Substitutions in a minibinder against ribonuclease VapC

The starting design was a 69-residue minibinder, two helices joined by a loop, lying across a largely helical and hydrophobic face of ribonuclease VapC. All structures and binding outcomes here came from computational prediction, and none was measured.

Target sequence: MGLIVDTSIIIALERGKISTKAWSNYDQAYINPIVLTELLIGIDRVKDENKRGQCLTFIEYVKSLFTLLPFGIEEAYVYAKIIDNLYKERITIGVHDLLIAATAITYNYPILTLNTKDFKRIPELEVLTVPLKD

Starting binder sequence: MSKKLKQLKEELLNNLFELAAASKEFVKAMASSGGPDKKEYREEAKELNKVYKKVEKTLEKIEKEIKKQ

This is the structural model for those sequences.
């Protein structure tokens, strides 16, 4: 059984606020490739060599923990349907969250996030969260 | 539904197809590269992000067009 993890979980993992135990009872954890591209592009802005090294190490750590789910053709059609419905309801959700939601609906996987309010506004999603460490 | 809104929704779908293609190329580059420092890996990451920005801009155009109606 698998789940999709959003950026808020990745940030919390980077900051030591959660551990991999947060999804240890799932067989597979997935992420959208755009998360990694954002991290990679961000490294170009880091001038401190030690911090750059830490960023590179974290990217490799993320690659070791998660399977990439590329956005595909079916996800594109699902995304378009979500937009049509949200717009009738006058709901605005960010592009990144919509990509993750379209993927989750396509695979019928739950989403693990710290930002449950936005995702719960999308029907048909199972939304999970975790408490942060003290 | 207006002609312009239909055109923007078609633009959105085409941009999402481009995003799907760029996403596959990025995953492929990751599988073949020796690490995140490699030129091919970084170029595919930038291309995926560029297409992502196109999706974002098209959504903004759709939202603006609907507000006119």
């Amino acid at each position: 059984m698998g789940l999709i993890v959003d950026t808020s979980i990745i940030i919390a993992l980077e900051r030591g606020k959660i551990s991999t135990k947060a999804w240890s009872n799932y067989d597979q954890a997935y992420i959208n490739p755009i998360v990694l591209t954002e991290l990679l592009i961000g490294i170009d802005r880091v001038k401190d060599e030690n911090k750059r090294g830490q960023c590179l190490t974290f990217i490799e750590y993320v690659k070791s923990l998660f399977t990439l789910l590329p956005f595909g053709i079916e996800e594109a059609y699902v995304y378009a349907k979500i937009i049509d419905n949200l717009y009738k309801e006058r709901i605005t959700i960010g592009v990144h969250d919509l990509l993750i939601a379209a993927t989750a609906i396509t695979y019928n996987y739950p989403i693990l996030t710290l930002n449950t309010k936005d995702f719960k506004r999308i029907p048909e999603l199972e939304v999970l969260t975790v408490p942060l460490k003290d | 539904m207006s002609k312009k809104l239909k055109q923007l929704k078609e633009e959105l779908l085409n941009n999402l197809f481009e995003l799907a293609a760029a996403s596959k190329e990025f995953v492929k580059a990751m599988a073949s590269s020796g690490g995140p420092d490699k030129k091919e890996y970084r170029e595919e990451a930038k291309e995926l992000n560029k297409v992502y920005k196109k999706v974002e801009k098209t959504l903004e155009k759709i939202e603006k067009e609907i507000k006119k109606q």

On the binder's first helix, L16, L19, A20 and S23 gathered around target F71, while K9 formed a salt bridge with target D84. On the second, Y52 lay against target I34, V95, H96 and L99. Each trial modified the incumbent, the best design so far, and was compared with it.

Trial 1. L16K, D37A and Y52S together came out far behind in the prediction. The variant could not be placed reliably on the target. Binder L16 had touched target F71, A76 and Y79, Y52 had filled a broad patch, and D37 had only grazed target L56. Burying a charge and removing a ring were both plausible costs, but were not separated.

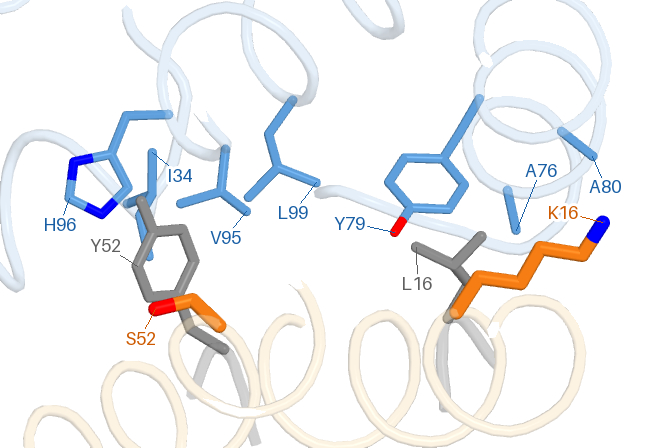
L16K and Y52S near target I34, A76, Y79, V95 and H96, with old side chains gray, new ones orange and target residues blue. Here and below, any dashes link polar atoms that lie close in one sampled model; the discussion ignores those that don't recur across predictions.

Trial 2. L48M left predicted binding about the same and was not kept. Methionine met target P33, I34 and T37 just as leucine had, suggesting that either hydrophobic side chain served.

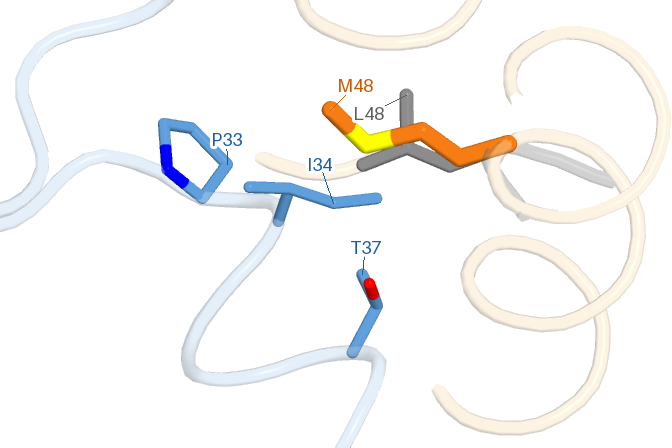
L48M beside target P33, I34 and T37.

Trial 3. L16F was predicted to impair binding. The ring kept leucine's partners and added target L99, but binder L13 and F17 both lost target Y77. The extra bulk may have shifted that stretch of helix, and leucine stayed.

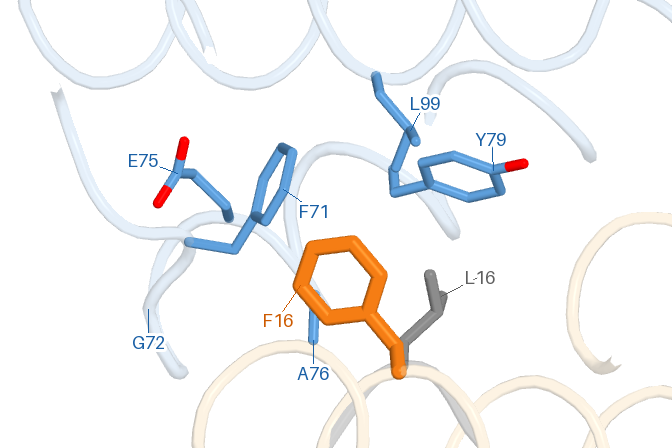
L16F among target F71, A76, Y79 and L99.

Trial 4. L19R, K24Q and L59V put the design far behind in the prediction, with no dependable bound arrangement. Binder L19 had rested on target F71 and L99, L59 on target I83 and V95, and K24 had scarcely reached target P70. Arginine in a hydrophobic site was a likely liability, though it was not tested alone.

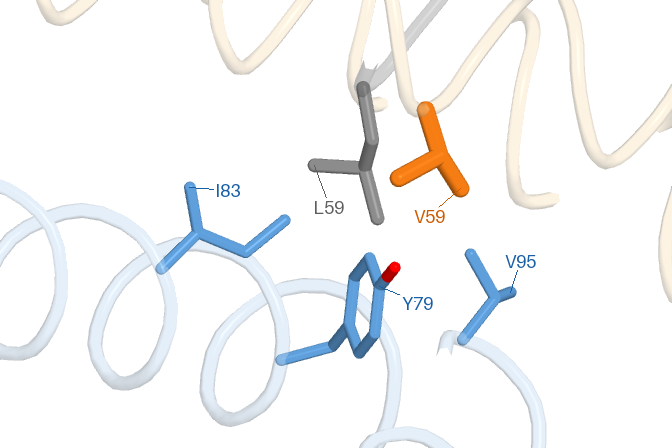
L59V near target Y79, I83 and V95.

Trial 5. A20L was predicted to impair binding severely. Alanine had sat against target F71 and G72, and the leucine variant found no convincing placement. Because glycine has no side chain, the helix probably approached the target backbone closely here, leaving room for little beyond a methyl group.

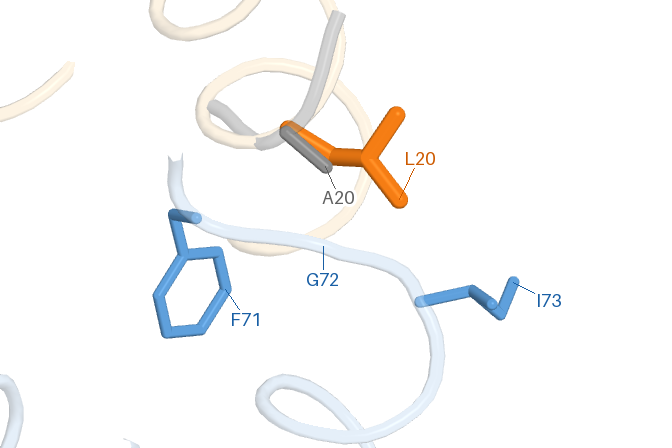
A20L facing target F71, G72 and I73.

Trial 6. G35S came out ahead in the prediction and became the incumbent. This loop glycine had brushed target E60, while serine made no lasting contact. Elsewhere, binder R42 gained packing against target L40 and I43, and binder M30 lost target L36. The benefit may have been indirect, with serine restricting a flexible loop.

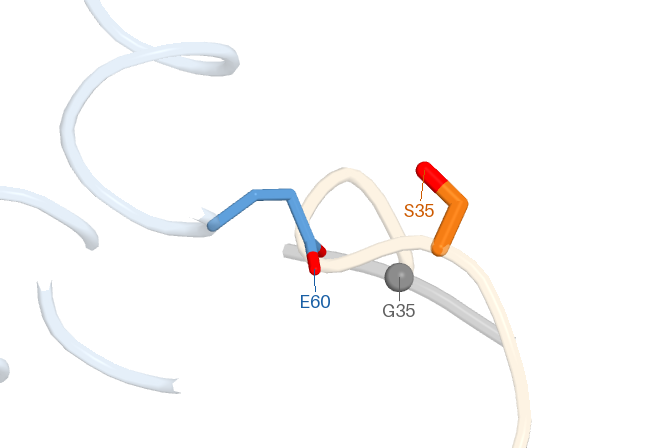
G35S near target E60.

Trial 7. K9H, A20I and G34E fell far behind the new incumbent in the prediction, and the binder's position became uncertain. Branched isoleucine probably crowded target F71, G72 and I73, where alanine had fitted. Histidine would also be a poor replacement for lysine opposite target D84, while binder G34 had held no stable contact to lose.

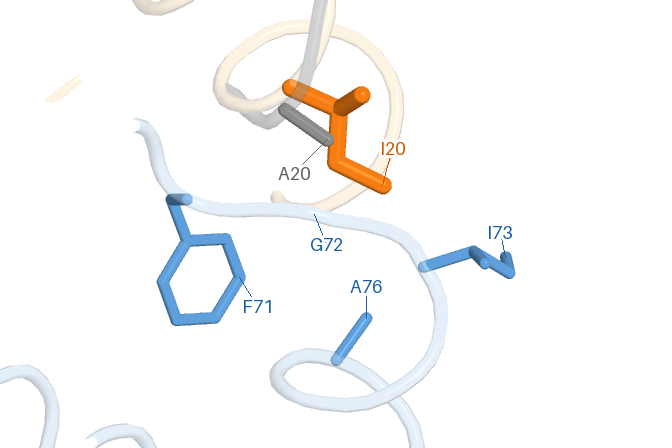
A20I beside target F71, G72, I73 and A76.

Trial 8. L19V, A45L and I62M came out about level in the prediction and were not carried forward. Binder V19 kept target F71 but lost L99. The other two retained their target partners, T37 and L40 for position 45 and Y87 for position 62. Gains and losses elsewhere may have offset each other.

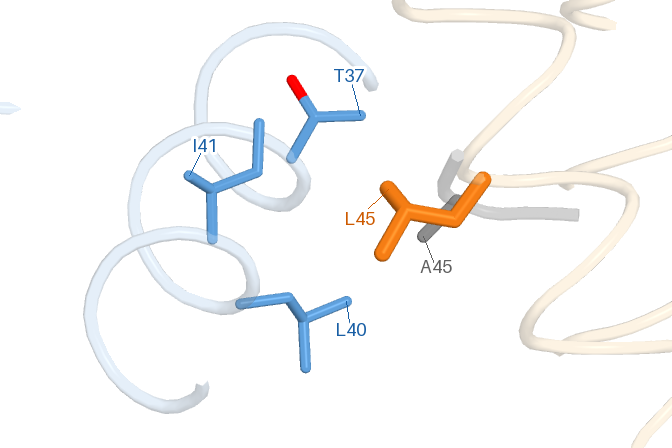
A45L against target T37, L40 and I41.

Trial 9. A20W, R42S and A45Q were predicted to impair binding greatly. Binder positions 20 and 45 kept their neighbours, but serine gave up arginine's packing and its salt bridge to target D44. Binder K46 lost its bridge to D44 too. Crowding by tryptophan and the lost charge pairs could each have contributed.

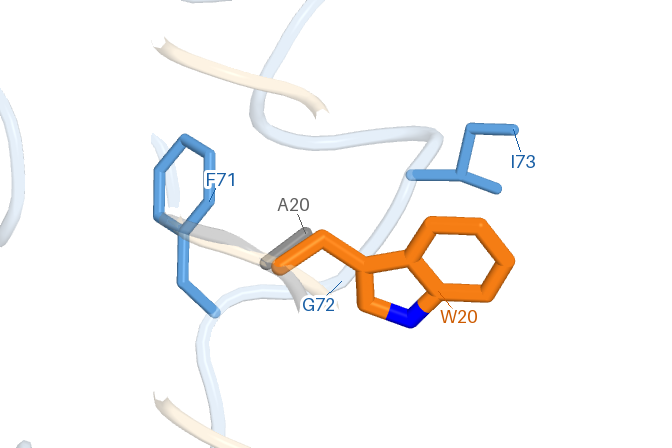
A20W next to target F71, G72 and I73.

Trial 10. With A20L, L59I and I62V, the design came out far behind in the prediction. All three positions kept their partners, binder I59 added target Y79, and binder R42 lost target L40. These contacts explained little, but A20L alone had already caused a large setback, making it the leading suspect.

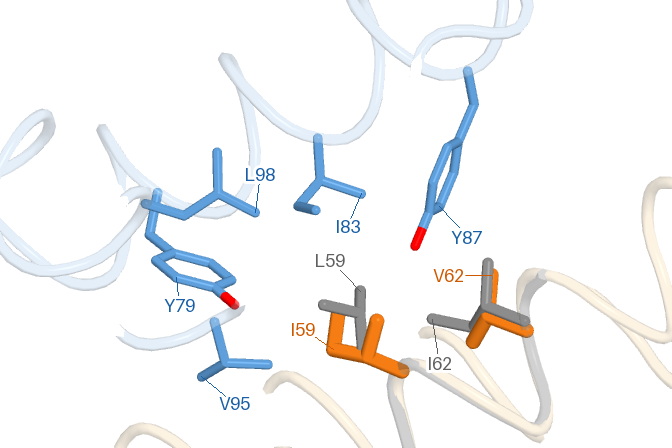
L59I and I62V near target Y79, I83, Y87 and V95.

Trial 11. D37N made no clear difference to predicted binding, so the incumbent stood. Asparagine reached target L56, where aspartate had made no consistent contact, while binder R42 slipped off target L40 and I43. The charge at this loop position seemed dispensable.

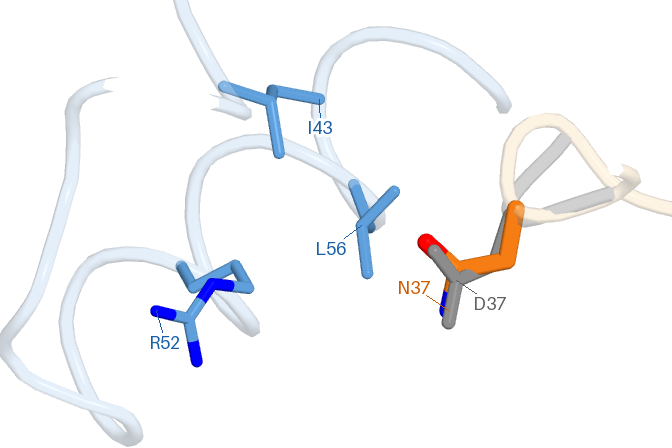
D37N with target I43, R52 and L56.

Trial 12. F17L roughly tied with the incumbent in the prediction and was set aside. Leucine held target I73 and A76 but no longer reached Y77, suggesting that the ring was not essential to cover this patch.

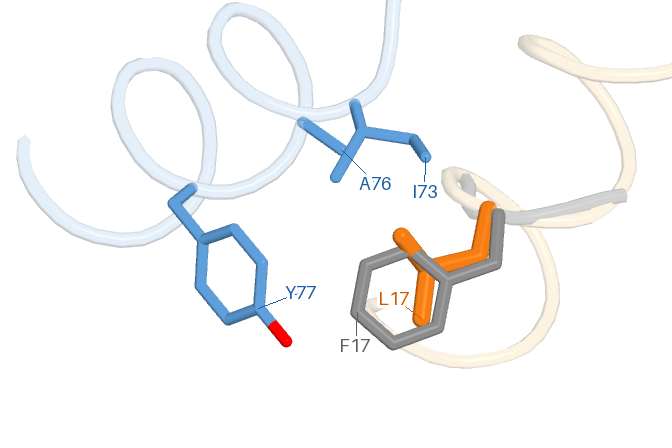
F17L beside target I73, A76 and Y77.

Trial 13. K9T, L16D and E63K were predicted to impair binding sharply. Threonine lost the salt bridge to target D84, and binder position 63 moved from target Y87 to T92. Aspartate remained among target F71, A76 and Y79, where stripping water from its charge would probably be costly. That echoed trial 1, although neither trial isolated position 16.

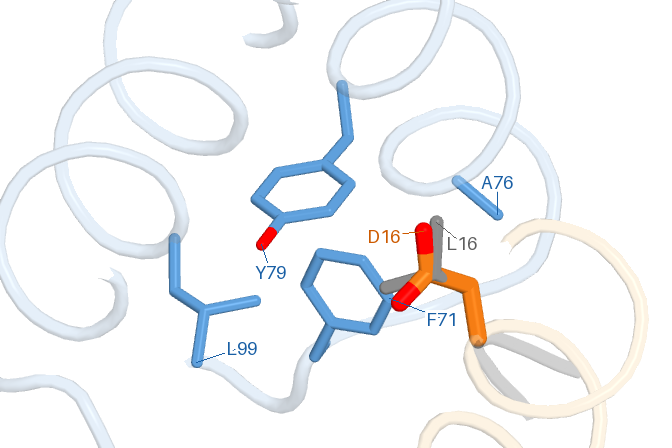
L16D among target F71, A76, Y79 and L99.

Trial 14. L19F, V27T and L59V were predicted to improve binding, and all three entered the incumbent. Phenylalanine added target I34 to F71 and L99. Threonine kept target P70 but released P33 and L68, and valine retained target I83 and V95. Binder L12 and V55 newly reached that same pair, I83 and V95 respectively. The helices may have settled more closely, but no single substitution could be credited.

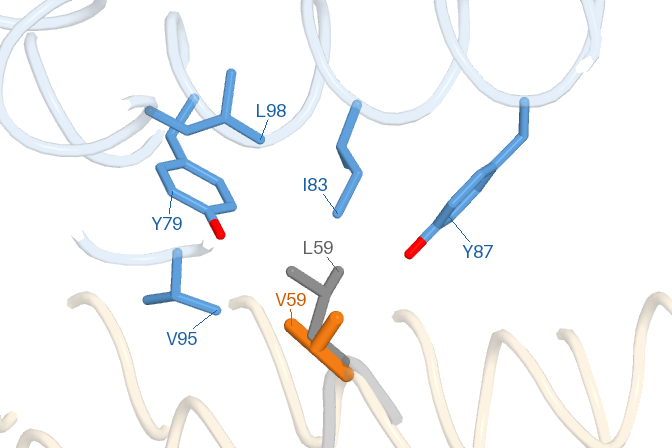
L59V with target Y79, I83, Y87 and V95.

Trial 15. K46R left the prediction essentially unchanged and was not adopted. Arginine preserved the salt bridge to target D44 while losing contact with target I41, so either positive side chain appeared adequate.

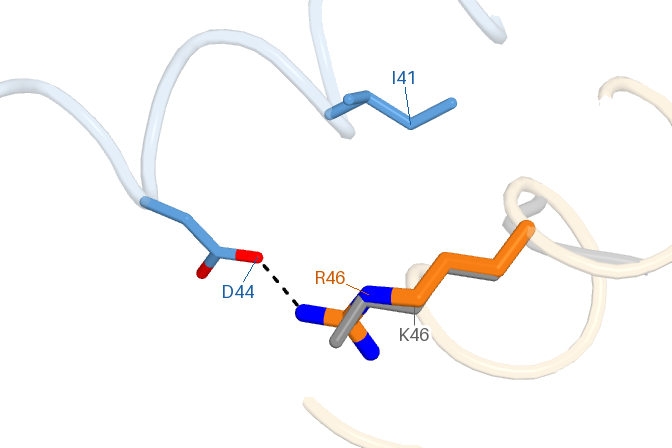
K46R near target I41 and D44.

Trial 16. The reversion F19L came out about even in the prediction, and the incumbent kept phenylalanine. Leucine held target F71 and L99 without I34, and binder V55 lost target V95. The gain in trial 14 therefore seemed not to require the ring, pointing toward V27T, L59V or both.

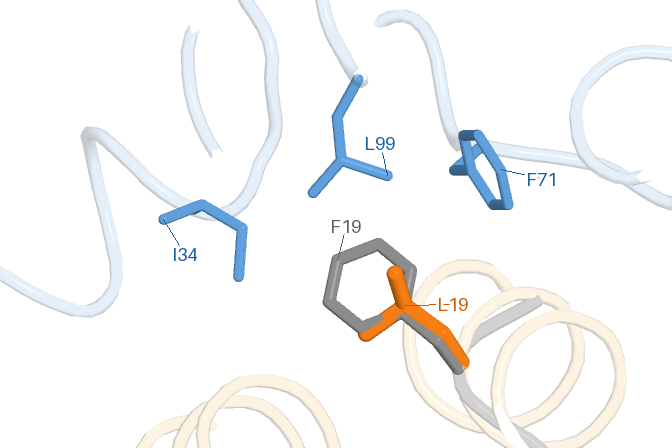
F19L beside target I34, F71 and L99.

The best design overall was that of trial 14, carrying G35S, L19F, V27T and L59V. It came out far ahead of the start in the prediction, with a confidently modelled interface.

Final binder sequence: MSKKLKQLKEELLNNLFEFAAASKEFTKAMASSGSPDKKEYREEAKELNKVYKKVEKTVEKIEKEIKKQ

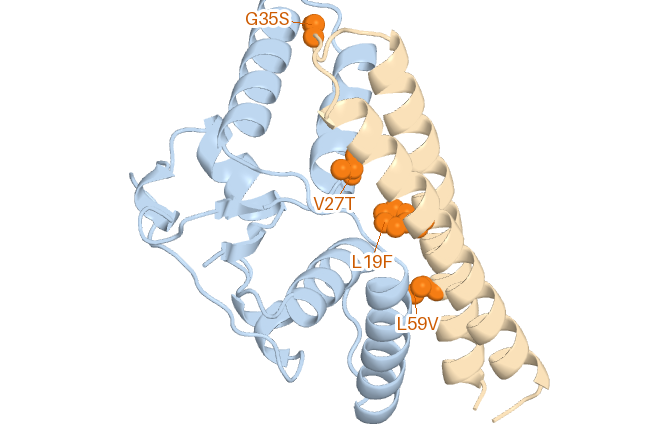
The final complex, with the target pale blue, the binder pale orange and the side chains from G35S, L19F, V27T and L59V as orange spheres.

Against this target, the predictions favored a close hydrophobic fit around target F71. On the binder, that meant leucine at 16, leucine or phenylalanine at 19, and a small alanine at 20. Binder F26 and M30 extended the modelled interface over target L36, L40 and L68, while binder Y52 and V59 covered the region around target V95. Positive binder side chains at 9, 42 and 46 paired with target D84 or D44, though their individual worth was not established. Serine at binder loop position 35 was favored, as was the combination containing T27 and V59, and positions 17, 37 and 48 tolerated conservative changes.

The clearest thing to avoid was bulk at binder position 20, since every design that enlarged it fell far behind in the prediction. Phenylalanine at 16 was also disfavored. On the less direct evidence of combined substitutions, so were charges at 16 or 19 and the replacement of Y52 or R42 with serine.